# Stepwise mutation of a minibinder against a SlyX family protein

The target was a SlyX family protein from a Treponema species.

Target sequence: MHTNISKIDRSPLPQFEIAAHRQASIRLCASLVKKAAIDYNLKTARDKELSTDIEIEKRIVALETKLAYLEDFVNQLQDVSVVHSKSIDGITAQCKAMSEKLRELADAAEEIPNRMPPHY

Starting binder sequence: MEEEGEEETEEEERRRRRLRRLAELEARAIALLAALIRSARLAKNGKISPEEMKRRLNRYAEMADIILEEEDRV

All structures, and all gains, losses or ties in binding, were computed rather than measured.

## 1. Binder position 36

This variant carried arginine in place of Leu36, which lay against target Val33 and Ala36. Compared with the parent sequence, it was predicted to preserve affinity and was not adopted. Arginine kept the contact with target Ala36 but not Val33, so its long aliphatic stem may have partly substituted for leucine.

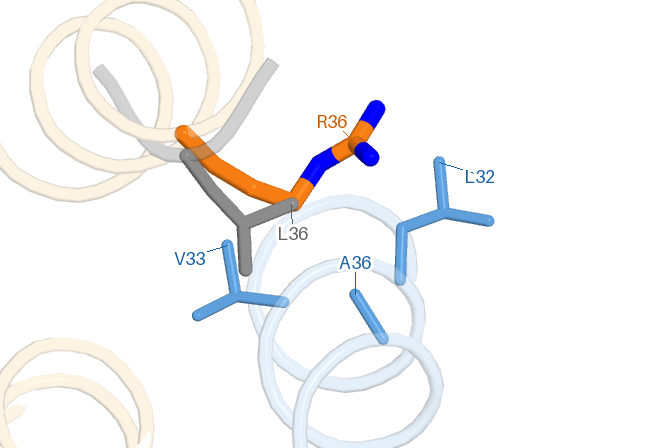
Arginine (orange) in place of binder Leu36 (gray), with target Leu32, Val33 and Ala36 (blue). Dashes in these pictures mark polar contacts in a single prediction; the text follows the consensus of the predictions, so the two can differ.

## 2. Binder positions 22 and 67

Glycine was introduced in place of Leu22, which contacted target Ala19, Arg22 and Gln23, and valine in place of Ile67, which grazed target Ile26. In predicted binding, this was a step backward from the parent sequence, which was kept. No reliable pose emerged. Glycine may have cost both packing and helix stability, although neither mutation was isolated.

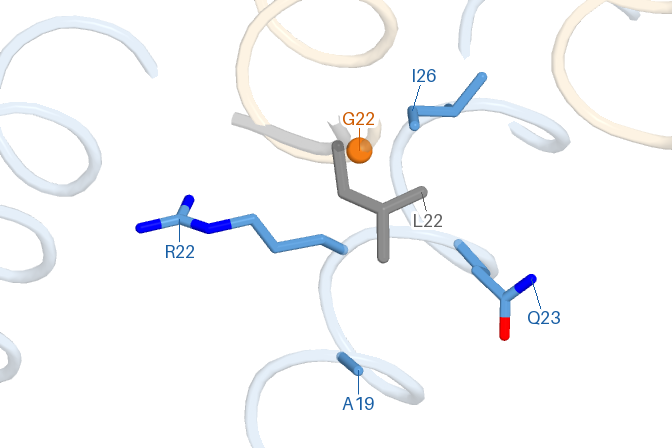
Glycine in place of Leu22, superposed on the parent pose, with target Ala19, Arg22, Gln23 and Ile26.

## 3. Binder positions 12 and 33

The variant had glutamine in place of Glu12, which lacked a stable target contact, and isoleucine in place of Leu33, which touched target Cys29, Leu32, Val33 and Val74. When introduced together, they had no appreciable effect on modelled binding and were not kept. Gln12 remained unengaged, while Ile33 met target Cys29, Val33 and Leu67, apparently exchanging one set of hydrophobic contacts for a comparable one.

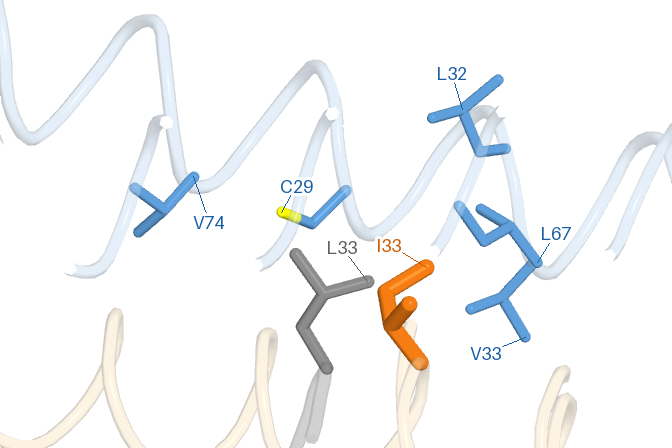
Isoleucine in place of Leu33, with target Cys29, Leu32, Val33, Leu67 and Val74.

## 4. Binder position 33

Phenylalanine was placed in the same hydrophobic patch, in place of Leu33. The prediction marked it as probably neutral for affinity, and leucine stayed. The ring lost target Val33 but reached target Leu67, Leu70 and Glu71. The site seemed to accommodate a larger nonpolar group without rewarding it.

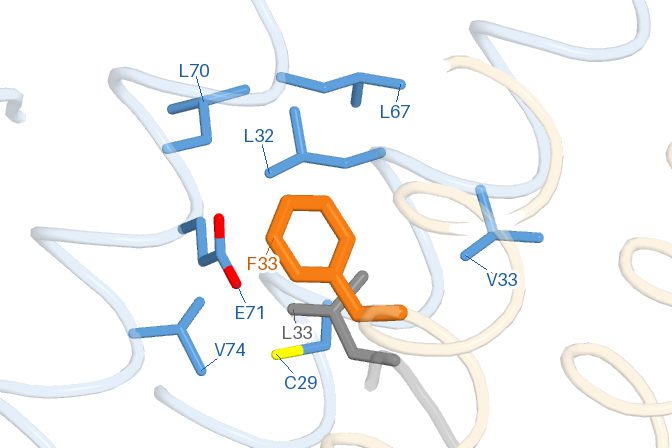
Phenylalanine in place of Leu33, with target Cys29, Leu32, Val33, Leu67, Leu70, Glu71 and Val74.

## 5. Binder positions 12 and 41

Glutamine was put in place of both the unengaged Glu12 and Arg41, which formed a salt bridge with target Glu71. The pair left computed affinity as it was and was not adopted. Neither glutamine made a lasting target contact, suggesting that the bridge contributed little in this pose.

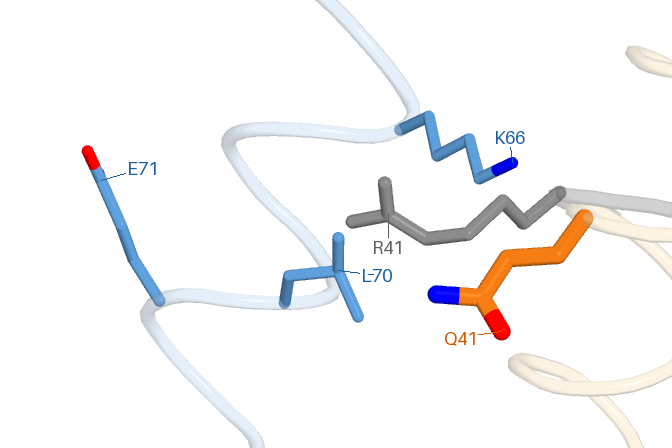
Glutamine in place of Arg41, with target Lys66, Leu70 and Glu71.

## 6. Binder positions 25 and 37

Arginine was tried in place of Leu25, which rested on target Ile26, with glutamine in place of Ile37, which contacted target Leu70, Glu71 and Val74. Binding dropped according to the model, and the variant was discarded. The complex could not be placed with confidence. Both mutations made hydrophobic contact residues polar, a plausible cause that could not be assigned to either alone.

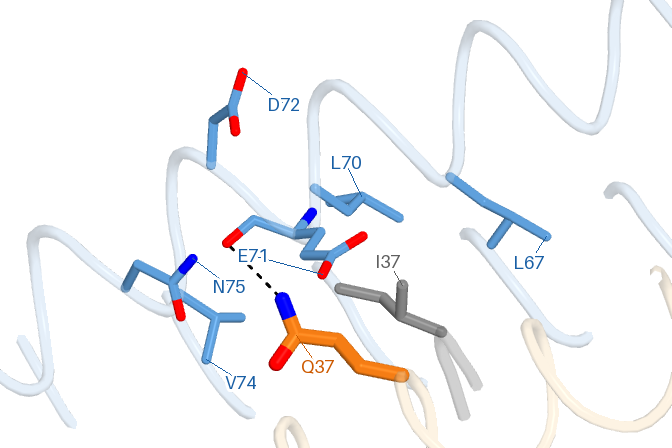
Glutamine in place of Ile37, with target Leu67, Leu70, Glu71 and Val74.

## 7. Binder positions 29 and 65

This variant carried tryptophan in place of Ala29, which lightly touched target Ile26 and Cys29, and tyrosine in place of Asp65, which formed a salt bridge with target Lys34. Relative to the parent sequence, it was predicted to reduce affinity greatly and was rejected. No dependable pose was obtained. Crowding by tryptophan, loss of the charge pair, or both may have been responsible.

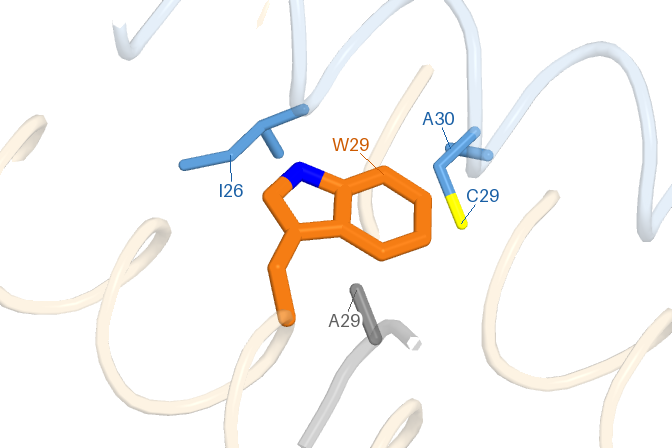
Tryptophan in place of Ala29, with target Ile26, Cys29 and Ala30.

## 8. Binder positions 15 and 33

Tyrosine in place of Arg15, which brushed target Pro12 and Gln15, accompanied isoleucine in place of Leu33 in the patch around target Cys29. For predicted binding, this was neither a gain nor a loss, and the parent sequence stood. Tyr15 hydrogen-bonded to the backbone of target Gln15 and Phe16, while Ile33 contacted target Cys29, Val33 and Val74. The new hydrogen bonds may have merely replaced bonds to water.

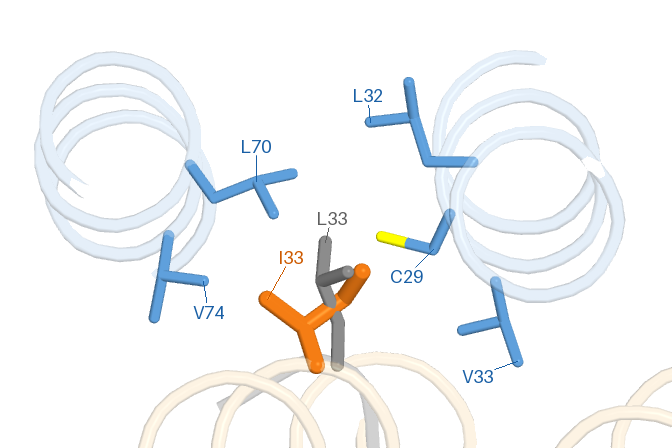
Isoleucine in place of Leu33, with target Cys29, Leu32, Val33, Leu70 and Val74.

## 9. Binder positions 30 and 65

The mutations were phenylalanine in place of Ile30, which lay against target Leu77 and Gln78, and tryptophan in place of Asp65, the partner of target Lys34. Introduced into this binder, they impaired modelled binding and were dropped. Phe30 contacted target Ser25, Cys29, Val74 and Gln78, and Trp65 touched target Lys34 without a salt bridge. Loss of that bridge was shared with variant 7, but so was added bulk on the first helix, leaving the cause unresolved.

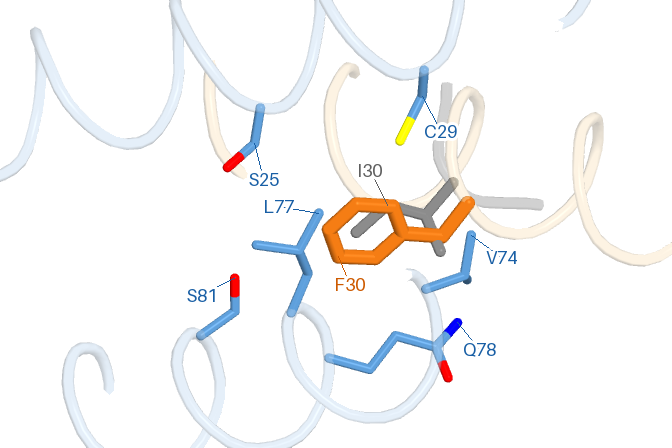
Phenylalanine in place of Ile30, with target Ser25, Cys29, Val74, Leu77 and Gln78.

## 10. Binder position 12

Glycine was introduced in place of Glu12, which had no persistent target partner. The calculation pointed to little or no change in affinity, and glutamate was retained. Gly12 was likewise unengaged, consistent with a position outside the main interface.

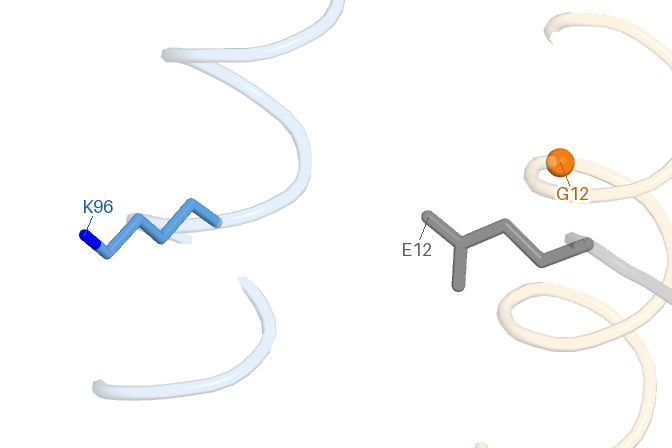
Glycine in place of Glu12, with target Lys96.

## 11. Binder position 71

This variant had glycine in place of Glu71, which hydrogen-bonded to target Gln23, touched target Ile26 and formed a salt bridge with target Arg27. The mutation weakened predicted affinity and was not kept. Only a marginal contact with target Gln23 remained. The lost interactions probably mattered, although glycine could also have loosened the helix.

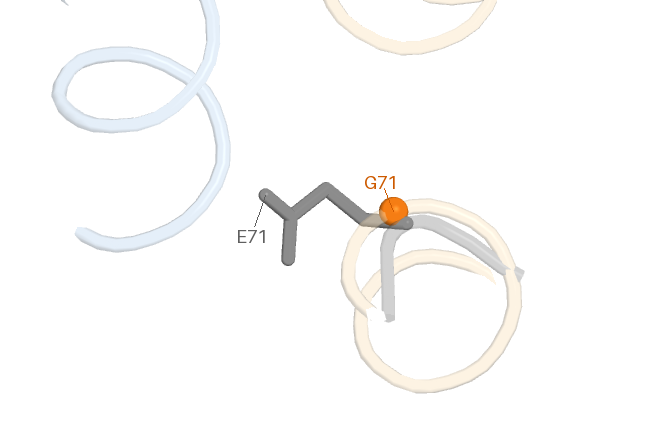
Glycine in place of Glu71, with the parent binder superposed on the new pose and no target residue near enough to draw.

## 12. Binder position 26

Glutamine was tried in place of Glu26, which formed a salt bridge with target Arg22, hydrogen-bonded to target Ser25 and touched target Ile26. Binding rose according to the model, and the variant became the parent sequence.

Gln26 hydrogen-bonded to target Arg22 and Ser25 and contacted target Ile26 and Val74. The pose shifted: binder Ala29 settled against target Cys29, and binder Ile30 moved from target Leu77 and Gln78 to Leu70 and Val74. A neutral amide is less costly to bury than a carboxylate, which may have allowed this packing while preserving hydrogen bonding.

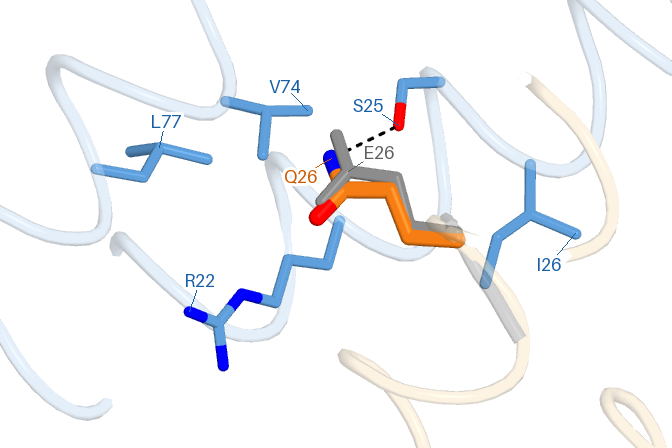
Glutamine in place of Glu26, with the earlier binder superposed on the new pose, beside target Arg22, Ser25, Ile26 and Val74.

## 13. Binder positions 25 and 41

Asparagine in place of Leu25, which contacted target Ile26, was combined with leucine in place of Arg41, which now bridged to target Glu57 and Glu64 and touched target Ile60. Compared with the new parent sequence, the pair was predicted to reduce affinity sharply and was rejected. No credible pose resulted. Arg41 may have mattered more with its new partners than in variant 5, but asparagine, which is polar and a poor helix former, could also have been responsible.

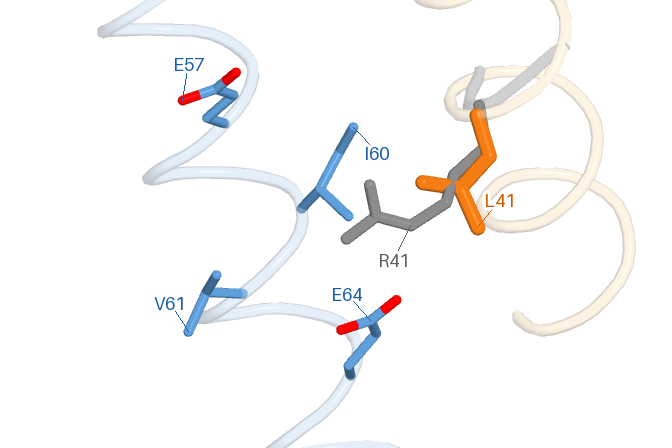
Leucine in place of Arg41, with target Glu57, Ile60, Val61 and Glu64.

## 14. Binder positions 12 and 33

The variant carried glutamine in place of Glu12, now grazing target Ile88, and arginine in place of Leu33, now against target Leu32, Val33 and Leu67. In terms of computed binding, it was a setback and was discarded. Gln12 had no stable partner, Arg33 contacted only target Cys29, and binder Gln26, Ala29 and Ile30 each lost packing. Since position 12 had tolerated glutamine earlier, a charge in the hydrophobic patch was the likelier cause.

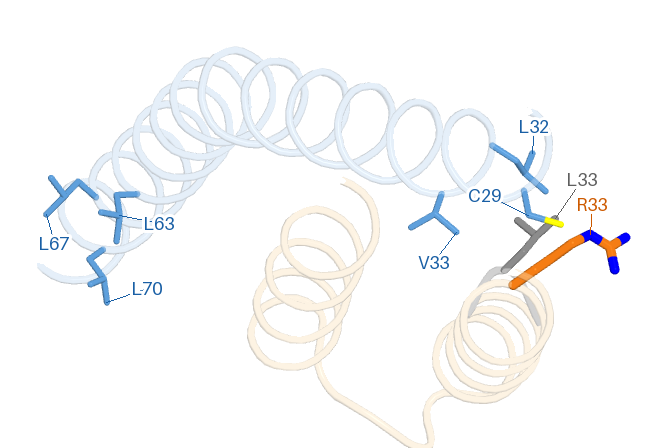
Arginine in place of Leu33, with target Cys29, Leu32, Val33 and Leu67.

## 15. Binder positions 57 and 68

Methionine was put in place of Leu57, which contacted target Ala37 and Tyr40, and glutamate in place of Leu68, which contacted target Arg27 and Ala30. Together they improved predicted binding, and both entered the parent sequence. Met57 kept the same partners, while Glu68 retained target Ala30 and gained a salt bridge with target Lys34. Better charge complementarity with this basic stretch was a likely explanation, although methionine may also have contributed.

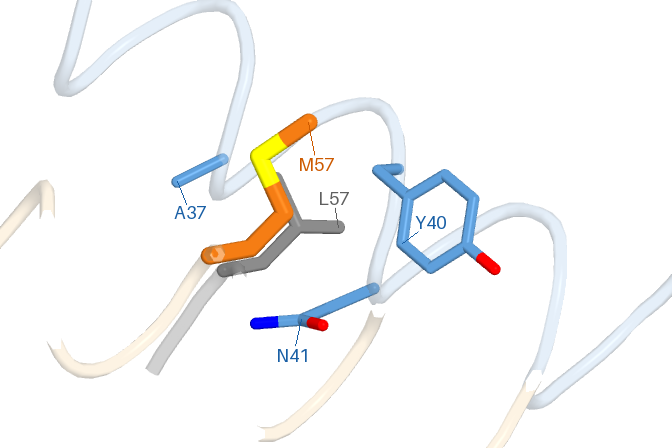
Methionine in place of Leu57, with target Ala37, Tyr40 and Asn41.

## 16. Binder positions 32 and 36

Phenylalanine in place of Leu32, which touched target Val33, was paired with aspartate in place of Leu36, which touched target Val33 and Ala36. The prediction indicated a loss of affinity, so both leucines stayed. The new side chains only skimmed those partners. Aspartate lacks the aliphatic stem of the arginine tolerated in variant 1 and may have suited this nonpolar surface poorly, but a poor phenylalanine fit could not be excluded.

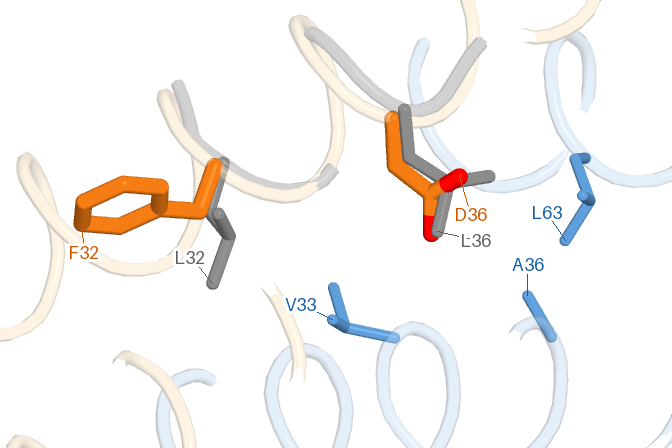
Aspartate in place of binder Leu36 and phenylalanine in place of binder Leu32, with target Val33, Ala36 and Leu63.

## 17. Binder positions 40 and 43

This variant had leucine in place of Ala40, which contacted target Ile60, and aspartate in place of Ala43, which had no consistent partner. The mutations strengthened computed affinity and were both carried forward. Leu40 lay against target Ile60, and Asp43 touched and hydrogen-bonded to target Tyr40. Fuller hydrophobic packing, the added hydrogen bond, or both could have accounted for the gain.

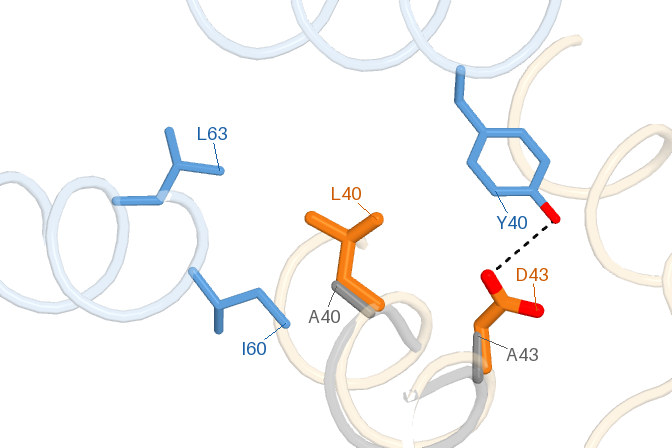
Leucine in place of Ala40 and aspartate in place of Ala43, with target Tyr40, Ile60 and Leu63.

## 18. Binder positions 25 and 50

Proline was tried in place of Leu25, which rested on target Ile26, with methionine in place of Pro50, which just reached target Tyr40. Modelled binding held steady, and the parent sequence was retained. Pro25 only grazed target Ile26, whereas Met50 contacted target Tyr40, Lys43, Thr44 and Ala45. Contacts near the binder's N-terminus also rearranged, so gains and losses may have cancelled.

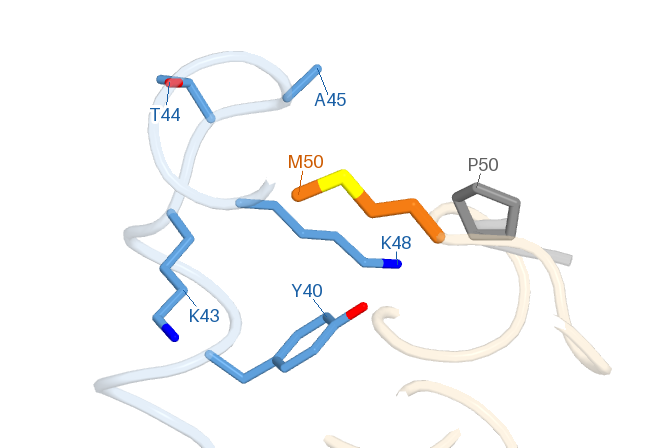
Methionine in place of Pro50, with target Tyr40, Lys43, Thr44 and Ala45.

## Final design and target preferences

The best design was variant 17, which was predicted to bind far better than the starting binder. It carried glutamine in place of Glu26, leucine in place of Ala40, aspartate in place of Ala43, methionine in place of Leu57 and glutamate in place of Leu68.

Final binder sequence: MEEEGEEETEEEERRRRRLRRLAELQARAIALLAALIRSLRLDKNGKISPEEMKRRMNRYAEMADIIEEEEDRV

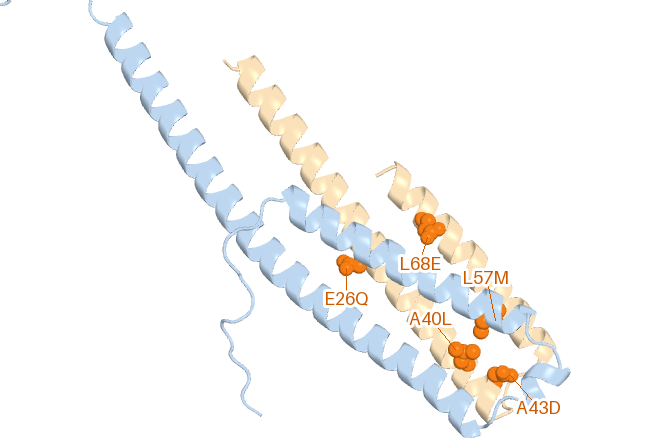
The final complex, with the target in pale blue, the binder in pale orange and the side chains that differ from the start as orange spheres.

The predictions favored a nonpolar face on the binder's first helix. Binder Leu19, Leu22 and Leu25 covered the target from Gln15 to Ile26, while binder Ala29, Ile30, Leu32, Leu33, Leu36, Ile37 and Leu40 met a surface that included target Cys29, Val33, Ile60, Leu67, Leu70 and Val74. Leucine, isoleucine and phenylalanine served comparably at binder position 33. At binder position 26, a neutral hydrogen-bonding amide was preferred to an acid, the only gain traced to a single mutation.

Around this core, the favored binder complemented the target's charges. Binder Asp65, Glu68 and Glu71 faced target Lys34 and Arg27, and binder Arg41 and Lys44 faced the acidic patch of target Glu57 and Glu64. Target Tyr40 was engaged by a hydrogen bond from binder Asp43 and by packing from binder Met53 and Met57.

The predictions argued against removing the side chain of binder Glu71. With less certainty, because the mutations came in pairs, they also disfavored glycine at binder position 22, arginine at 33, aspartate at 36, polar residues at 25 or 37, aromatic bulk at 29, 30 or 32, loss of the acid at 65, and leucine at 41.